# Fitting an antibody to the helices and loops of an ArsR family regulator

This site on a bacterial ArsR family transcriptional regulator posed a mixed chemical problem. Leucines and prolines offered nonpolar surface, glycines left backbone exposed, and glutamines and charged side chains lay close by. An antibody Fv had to cover the greasy patches without leaving polar groups buried and unpaired.

Target sequence: MAKALDPHCRAFQSAIDLLARPWTGLILGLLQGGPLRFSELEERAQGVGAKTLSARLKELEARDVVARHVEAGPPVRVRYALTPRGQAFEGVAAAIERWGRVLVAEEAGPRAKTR

Starting Fv: VH: QVQLQQPGAELVKPGASVKLSCKASGYSFTIYYMNWVKQRPGQGLEWIGNVYPGDGGTNYNEKFKNKATLTVDTSSSTAYMQLSSLTSDDSAFYYCVRFDTWETSYWGQGTLVTVSA VL: EIVMTQAAPSVPVTPGESVSISCRSSKSLRGFLGIIRLNWFLQRPGQSPQLLIYRASNRASGVPDRFSGSGSETAFTLRTSRVEAEDVGVYYCMQHDYFSSTFGSGTKLELK

Folding the sequences together gives this model.
Amino acid sequence: MAKALDPHCRAFQSAIDLLARPWTGLILGLLQGGPLRFSELEERAQGVGAKTLSARLKELEARDVVARHVEAGPPVRVRYALTPRGQAFEGVAAAIERWGRVLVAEEAGPRAKTR
Amino acid sequence: QVQLQQPGAELVKPGASVKLSCKASGYSFTIYYMNWVKQRPGQGLEWIGNVYPGDGGTNYNEKFKNKATLTVDTSSSTAYMQLSSLTSDDSAFYYCVRFDTWETSYWGQGTLVTVSA
Amino acid sequence: EIVMTQAAPSVPVTPGESVSISCRSSKSLRGFLGIIRLNWFLQRPGQSPQLLIYRASNRASGVPDRFSGSGSETAFTLRTSRVEAEDVGVYYCMQHDYFSSTFGSGTKLELK
């Protein structure tokens, strides 16, 4: 391997790779509203299976983007929350939403003749 | 059940400081922002700022950044707001609040601060 | 910084009427996944504020179904049908995220 890519390029690619995993963006978006239990995430992320949801949460924990918190008491409850590192996603989410608006802005397609 | 306990009143002299407390119970204190809100009698609500108890990080409304200091003591699940250089304009109710996006919002009963010579 | 505007400081009503209260934001409140962090609170005389509506259109637990919220982006409306005496108070819209919250100035609902 010749020269390593610029460190900023590797950081950018790492972020893209994380967000490219199915359901990751949705999980992060839901947790922007505050801590949620596994069942609440599963309910709101309709279509994700429990195995997939668990795997994504573990990946996000490993990157210190999400933390798993155990609440004492009968019964013991578990909630997932964004860490301060994960909370920084809010600015990214806003930028993605802005760009998404550009991407879906209608070409006022004249279109077109009969489409 | 979630509770936010605040003392009912504080009487203080102009120019002094006061430190208001908000004792939280019934939830994981470290993972929810604690917010503070000012309301003068008969007036509207003003957001002062918040604190994240997990790391002590704060955000302030620019209007209050030189008036209020927000801290937490995680061992006692208590949030604090110190108000400095008190004037009559600081006489108000002060609420601690846990906001949430999904369906819950918890308010303390408020502390009435009266600044009087 | 986001400015929240409630143009009407008060709205007089007769019991049984329907009423709408408006709120505008200086910037879009539509977030990622279409989540709009816009709340409506009612503060009855002598009480702490009570959550009525969260995410612009969802009633909080225990709130009567005569209350509804609508809107997206920058324009929001709280509507209550068949106003009752217990609905008297000041209504506030509020936006929030991790970094800031902003209240509207409030709209007082008064019986004629």
């Amino acid at each position: 391997m010749a020269k390593a890519l610029d460190p900023h390029c590797r950081a950018f690619q790492s972020a893209i790779d994380l967000l490219a995993r199915p359901w990751t963006g949705l999980i992060l978006g839901l947790l922007q509203g505050g801590p949620l239990r596994f069942s609440e995430l599963e309910e709101r992320a309709q279509g994700v299976g429990a195995k997939t949801l668990s795997a994504r949460l573990k990946e996000l924990e490993a990157r210190d983007v999400v933390a798993r918190h155990v609440e004492a008491g009968p019964p013991v409850r578990v909630r997932y929350a964004l860490t301060p590192r994960g909370q920084a996603f809010e600015g990214v989410a806003a930028a993605i939403e802005r760009w998404g608006r550009v991407l879906v802005a209608e070409e006022a397609g004249p279109r077109a003749k009969t489409r | 059940q979630v509770q936010l306990q605040q003392p009912g009143a504080e009487l203080v002299k102009p120019g002094a400081s006061v430190k208001l407390s908000c004792k939280a119970s019934g939830y994981s204190f470290t993972i929810y922002y604690m917010n503070w809100v000012k309301q003068r009698p008969g007036q509207g609500l003003e957001w002062i700022g918040n604190v994240y108890p997990g790391d002590g990080g704060t955000n302030y409304n620019e209007k209050f950044k030189n008036k209020a200091t927000l801290t937490v003591d995680t061992s006692s699940s208590t949030a604090y707001m110190q108000l400095s250089s008190l004037t009559s304009d600081d006489s108000a109710f002060y609420y601690c609040v846990r906001f949430d996006t999904w369906e819950t919002s918890y308010w303390g009963q408020g502390t009435l601060v009266t600044v009087s010579a | 910084e986001i400015v929240m505007t409630q143009a009407a400081p008060s709205v007089p009503v007769t019991p049984g009427e329907s009423v709408s209260i408006s709120c505008r934001s200086s910037k879009s409140l539509r977030g990622f996944l279409g989540i709009i962090r816009l709340n409506w609170f009612l503060q009855r005389p002598g009480q702490s504020p009570q959550l009525l509506i969260y995410r612009a259109s969802n009633r909080a637990s225990g709130v009567p179904d005569r209350f509804s919220g609508s809107g997206s982006e920058t324009a929001f409306t709280l509507r209550t049908s068949r106003v009752e005496a217990e609905d008297v108070g000041v209504y506030y819209c509020m936006q929030h995220d991790y970094f800031s919250s902003t209240f509207g100035s409030g709209t007082k609902l008064e019986l004629k």

Residues are numbered sequentially along each chain, not by an antibody scheme. All structures and binding outcomes here were predictions, with no measured affinities behind them. Each variant was made from the best design so far, called the parent, and compared with it.

## The heavy-chain tyrosines and the helix face

Heavy Y32H/Y52N was predicted to be severely damaging. In the parent, heavy Y32 in CDR-H1 lay against target P35, and heavy Y52 in CDR-H2 against target P84. Aromatic faces pair well with proline rings, so smaller, more polar side chains may have covered them poorly. The variant could not be placed reliably on the target, leaving its own contacts unknown.

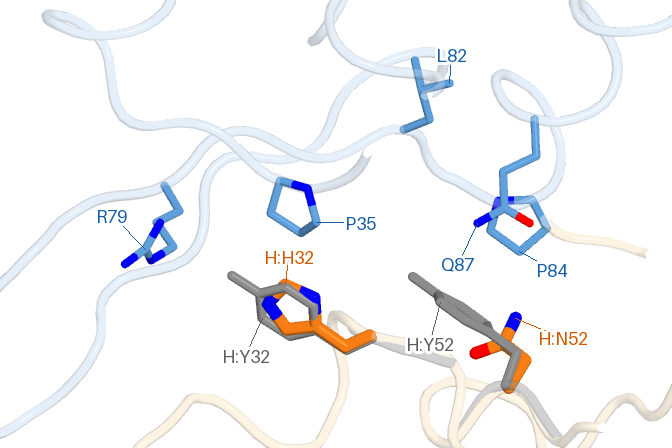
Heavy Y32H/Y52N is laid onto the parent's pose near target P35 and P84, with old side chains gray, new ones orange and target residues blue. The close-ups each come from a single predicted structure, whose polar contacts are dashed; a bond that most other predictions lack is treated as absent in the text.

Computed binding went down with heavy Y33T and light R30L/Y98T. Heavy Y33 had hydrogen-bonded to target Q87, while light Y98 in CDR-L3 had bonded to the backbone of target L31 and touched target Q32, L82 and Q87. No dependable pose emerged. Threonine's short reach may have cost more than was gained by removing the like-charge pairing of light R30 with target R101.

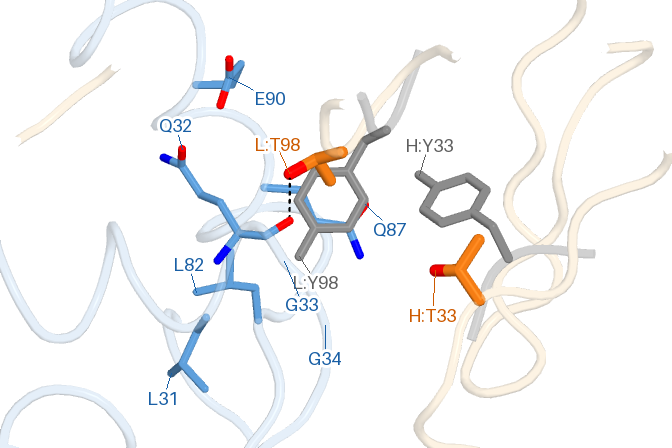
Light Y98T and heavy Y33T are shown with target L31, Q32, L82 and Q87.

Heavy D55N with light L33G sent computed binding sharply down. Heavy D55 had only grazed target P84, whereas light L33 in CDR-L1 had rested on L26 and G29 of a target helix. Glycine removes such nonpolar cover and loosens a loop, a plausible explanation, although the variant's pose was uncertain and neither substitution was tested alone.

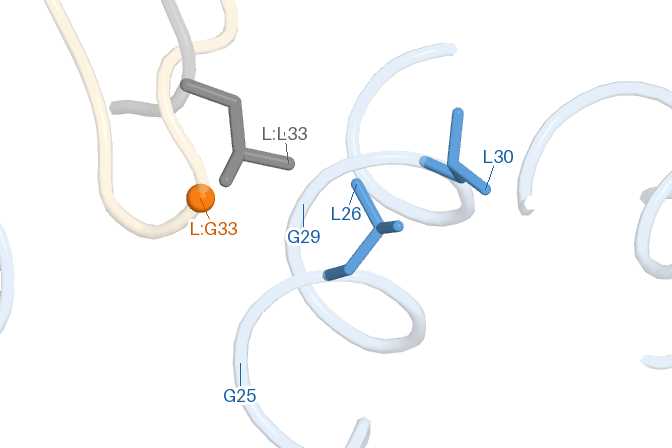
Light L33G is shown beside target G25, L26, G29 and L30.

## Around the target's glycine turn

Heavy T101A with light Y98N was predicted to be advantageous, and this variant became the parent. In CDR-H3, heavy A101 kept threonine's packing and main-chain hydrogen bond with target G33, a bond that needs no side-chain hydroxyl. Light N98 traded the tyrosine's contacts for hydrogen bonds to target E90 and the backbone of target Q32, suggesting that a compact amide suited this polar spot.

Elsewhere, heavy Y52 gained a bond to the backbone of target L82, and heavy D55 and D100 settled against target P84 and G34, respectively. The losses included the salt bridge from light R37 to target E90.

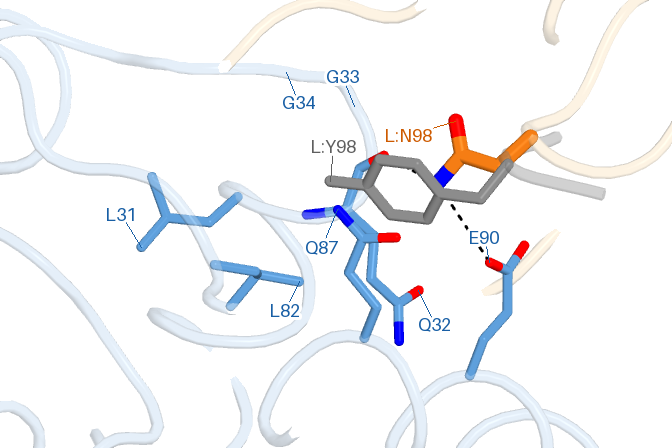
Light Y98N is shown among target L31, Q32, Q87 and E90.

For heavy I31T with light R37T, computed binding went far down. Heavy I31 in CDR-H1 had nestled among target P35, H69 and A81, and light R37 had hydrogen-bonded to the backbone of target Q32. Threonine is less hydrophobic than isoleucine and much shorter than arginine, so either interaction could have suffered. There was no trustworthy pose to check.

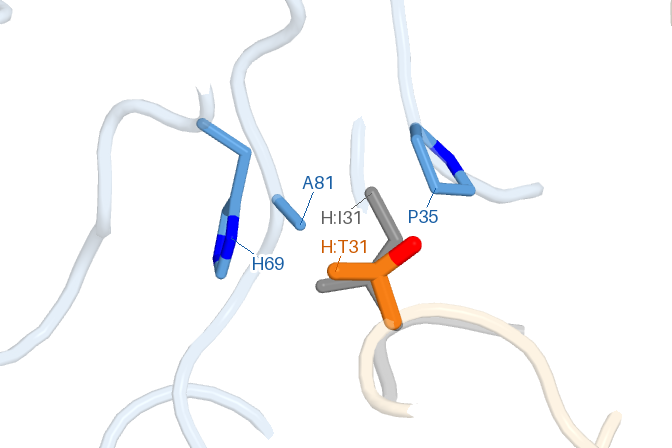
Heavy I31T is overlaid on the parent's pose beside target P35, H69 and A81.

Heavy I31L with light N98T was predicted to be strongly damaging, and its placement was unresolved. Leucine retains isoleucine's hydrophobicity but branches farther from the backbone, which might have spoiled the fit against target P35, H69 and A81. Equally, threonine at light 98 might have sat poorly where asparagine had bonded to target Q32 and E90.

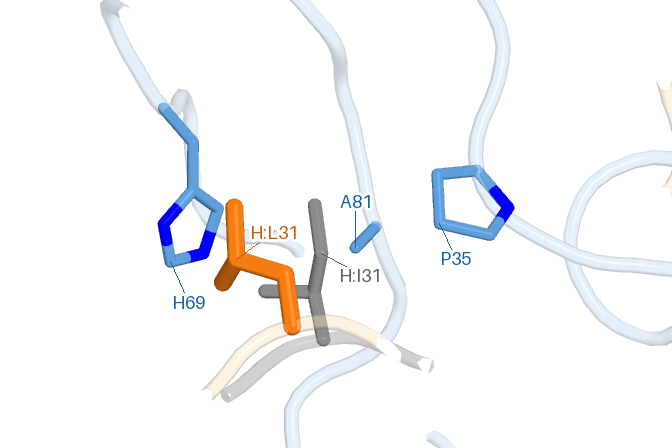
Heavy I31L is superimposed on the parent's pose with target P35, H69 and A81.

With heavy G57A/D100N, computed binding went up, and both substitutions were carried forward. Heavy position 57 in CDR-H2 made no lasting contact before or after, and heavy N100 lay against target G34 just as the aspartate had. Light N98 gained packing with target E90, but other contacts lapsed, including a salt bridge from heavy E103 to target R79. These changes did not explain the gain. Possibly a neutral amide was easier to bury than a carboxylate, or alanine steadied its loop.

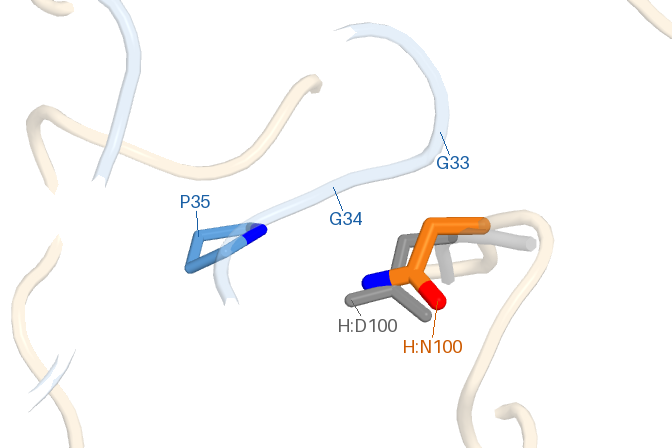
Heavy D100N is shown next to target G33, G34 and P35.

## CDR-L1 and the patch around target P84

Light R30K/R37W was predicted to be highly damaging. Lysine, like the arginine before it, merely brushed target E97. Light W37 pressed against target Q32 and G33, which R37 had scarcely reached. Meanwhile, light N98 lost its hydrogen bond to target E90, and heavy Y52 and N100 lost packing on target Q87 and G34. The bulky indole may have made its local contacts at the expense of the wider fit.

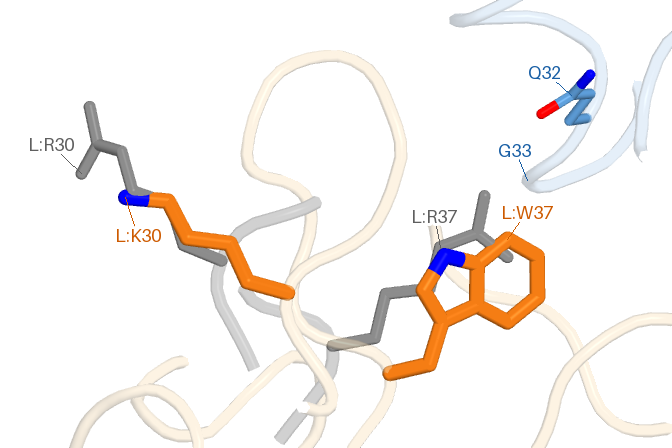
Light R30K/R37W is shown with target Q32 and G33.

Heavy Y52W/T104P with light G31T was predicted to be advantageous, and all three entered the parent. Heavy W52 gave up tyrosine's hydrogen bonds to target L82 and Q87 and spread across target A81, T83 and P84, a surface that plausibly suited a broader ring. Light T31 met target Q32, while heavy position 104 stayed out of steady contact, though proline may have stiffened CDR-H3.

Heavy S28 also gained a hydrogen bond to target H69, and heavy I31 shifted from target P35 and A81 toward R79. The benefit could not be assigned to any one substitution.

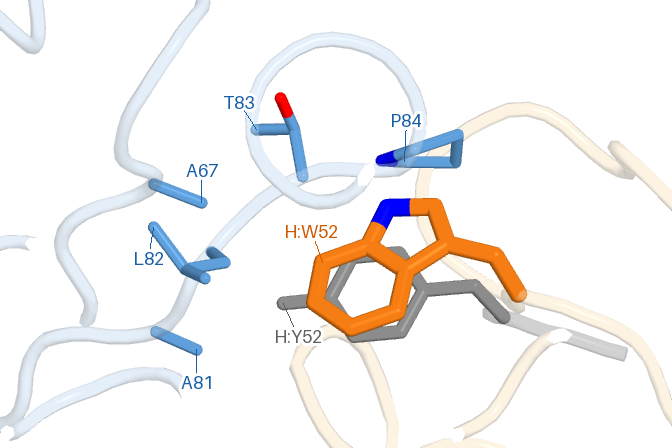
Heavy Y52W is shown near target A81, L82, T83 and P84, with the old binder laid onto the new pose.

## The CDR1 loops and the target's strands

Computed binding went steeply down for heavy S28R/Y32R with light T31H. Heavy S28 had hydrogen-bonded to target H69 and E71, heavy Y32 had covered target P35 and R79, and light T31 had touched target Q32. The variant had no reliable pose, but the long, positive arginines may have crowded the strands and repelled target R79.

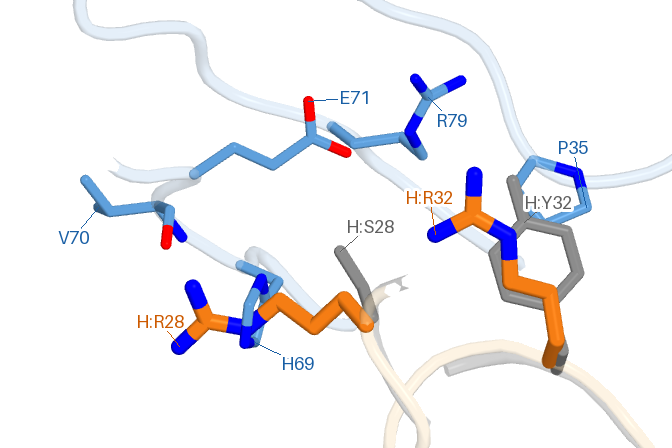
Heavy S28R/Y32R is laid onto the parent's pose near target P35, H69, E71 and R79.

Light T31W/I35Q was predicted to be severely damaging. Tryptophan kept threonine's contact with target Q32, but glutamine made no steady contact where light I35 had covered target L30 and G33. Light F32 also lost target F89, and heavy-chain packing rearranged. Uncovering the target leucine, accommodating the indole, or both could have been responsible.

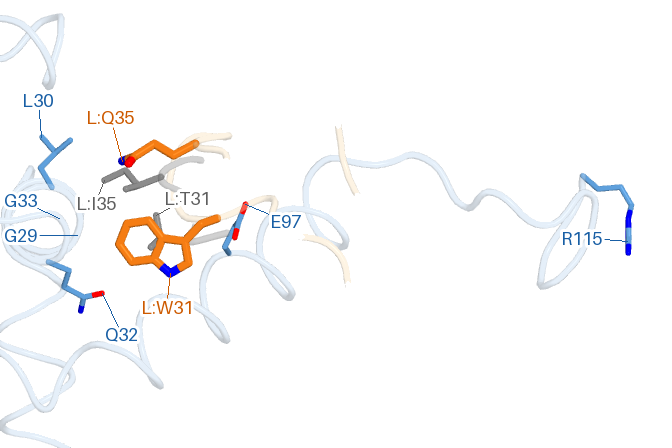
Light T31W/I35Q is shown with target G29, L30, Q32 and G33.

Heavy Y32W/Y33W brought computed binding down. Heavy W32 retained target P35 and R79 as partners, whereas heavy W33 moved from target Q87 to P84. Heavy N100 lost target G34, and heavy E103 came near the like charge of target E40. The larger rings seemed to disturb the fit more than extend it.

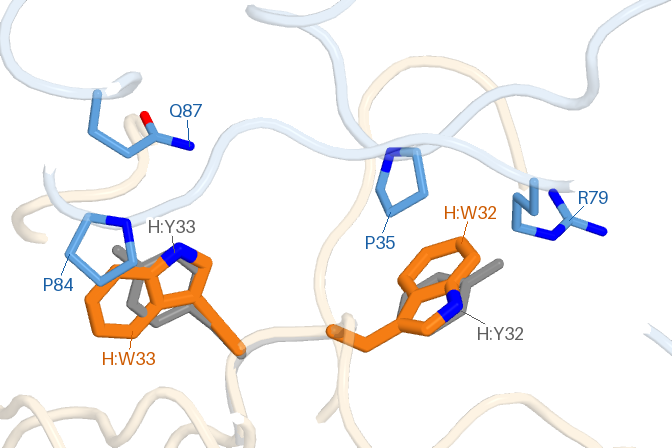
Heavy Y32W/Y33W is shown against target P35, R79, P84 and Q87.

Heavy A57Y/E103L was predicted to be very damaging. In this parent, heavy A57 touched target P84, and heavy E103 again formed a salt bridge with target R79. Leucine cannot supply that charge, and tyrosine may have been too large for alanine's place. With the variant's pose uncertain, both explanations remained open.

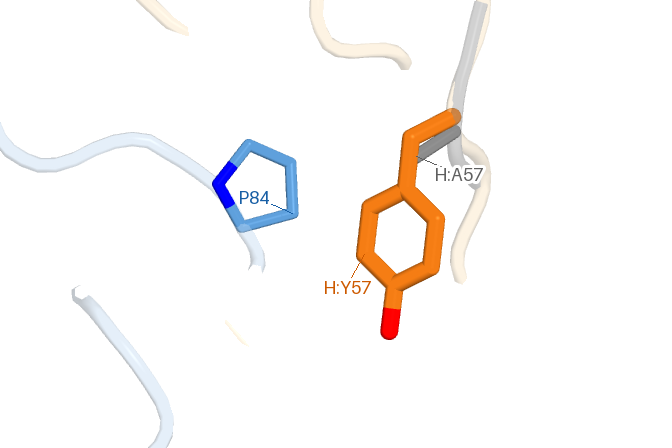
Heavy A57Y is overlaid on the parent's pose beside target P84.

## The light-chain rim

Light R30K/S101A was predicted to be tolerated, with no clear gain, so the parent was retained. Neither position, in CDR-L1 and CDR-L3 respectively, held a steady target contact before or after, although light I35 lost its packing on target G33. This tolerance suggested that R37W had been the harmful part of light R30K/R37W.

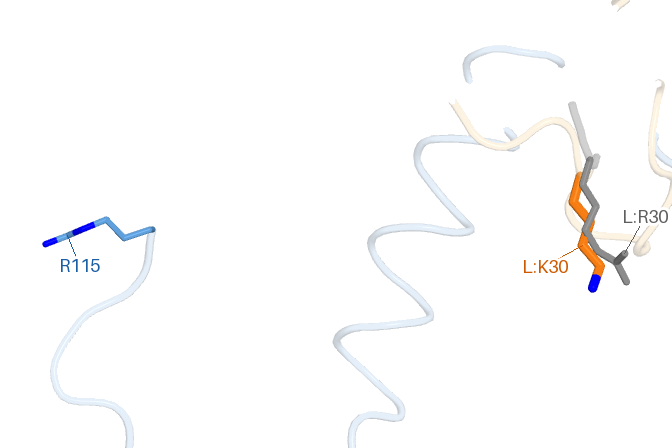
Light R30K is shown with target R115.

Light I35L/N98A left computed binding about level and was not carried forward. Light L35 only skimmed the helix where isoleucine had covered target L30 and G33. Light A98 kept contact with target Q87 and added E90, light R37 regained its bond to the backbone of target Q32, and heavy N100 lost target G34. Gains and losses may have balanced. Light N98 no longer made its earlier hydrogen bonds in this parent, which could explain why its amide seemed dispensable.

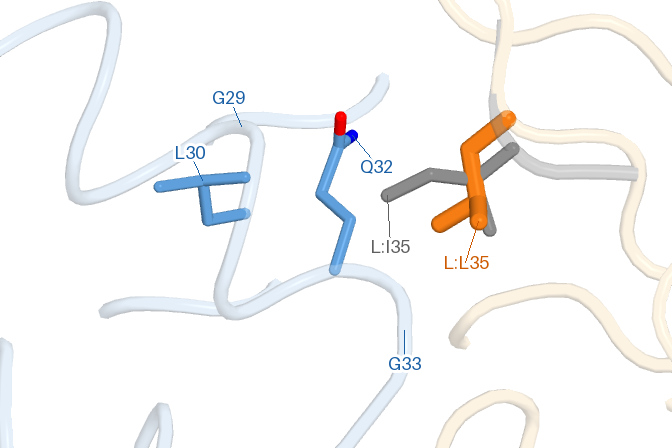
Light I35L is shown beside target G29, L30, Q32 and G33.

## The whole interface

The best design carried heavy Y52W/G57A/D100N/T101A/T104P and light G31T/Y98N, and its computed binding was far above that of the starting Fv.

Final Fv: VH: QVQLQQPGAELVKPGASVKLSCKASGYSFTIYYMNWVKQRPGQGLEWIGNVWPGDGATNYNEKFKNKATLTVDTSSSTAYMQLSSLTSDDSAFYYCVRFNAWEPSYWGQGTLVTVSA VL: EIVMTQAAPSVPVTPGESVSISCRSSKSLRTFLGIIRLNWFLQRPGQSPQLLIYRASNRASGVPDRFSGSGSETAFTLRTSRVEAEDVGVYYCMQHDNFSSTFGSGTKLELK

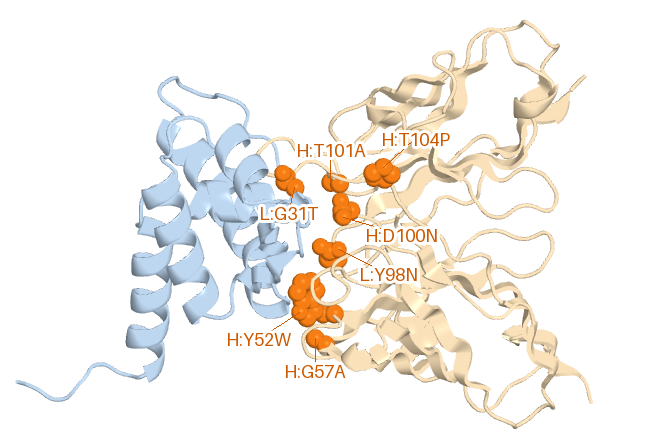
The final complex is shown with the target pale blue, the binder pale orange and side chains that differ from the start as orange spheres.

At the center of the site, the predictions favored a CDR-H3 that paired with exposed backbone. Heavy A101 and W102 hydrogen-bonded to target G33, neutral heavy N100 lay on target G34, and W102, which was never varied, also reached target L30, L36 and R44.

Around this center, they favored aromatic rings over the prolines, with heavy Y32 on target P35 and heavy W52 on target P84, while heavy Y33 met target Q87. Along the strands, the preferred design placed small, polar heavy S28 by target H69 and E71, branched heavy I31 against target H69 and R79, and acidic heavy E103 opposite R79. Hydrophobic light F32, L33 and I35 covered the helices. Light 98 accepted asparagine or alanine, and light 30 arginine or lysine.

The predictions argued against stripping nonpolar cover from the helices and prolines, putting positive charge near target R79, using threonine at light 98, and adding large rings at light 31, light 37 or heavy 57. Because every variant combined substitutions, these preferences for individual positions remained inferences.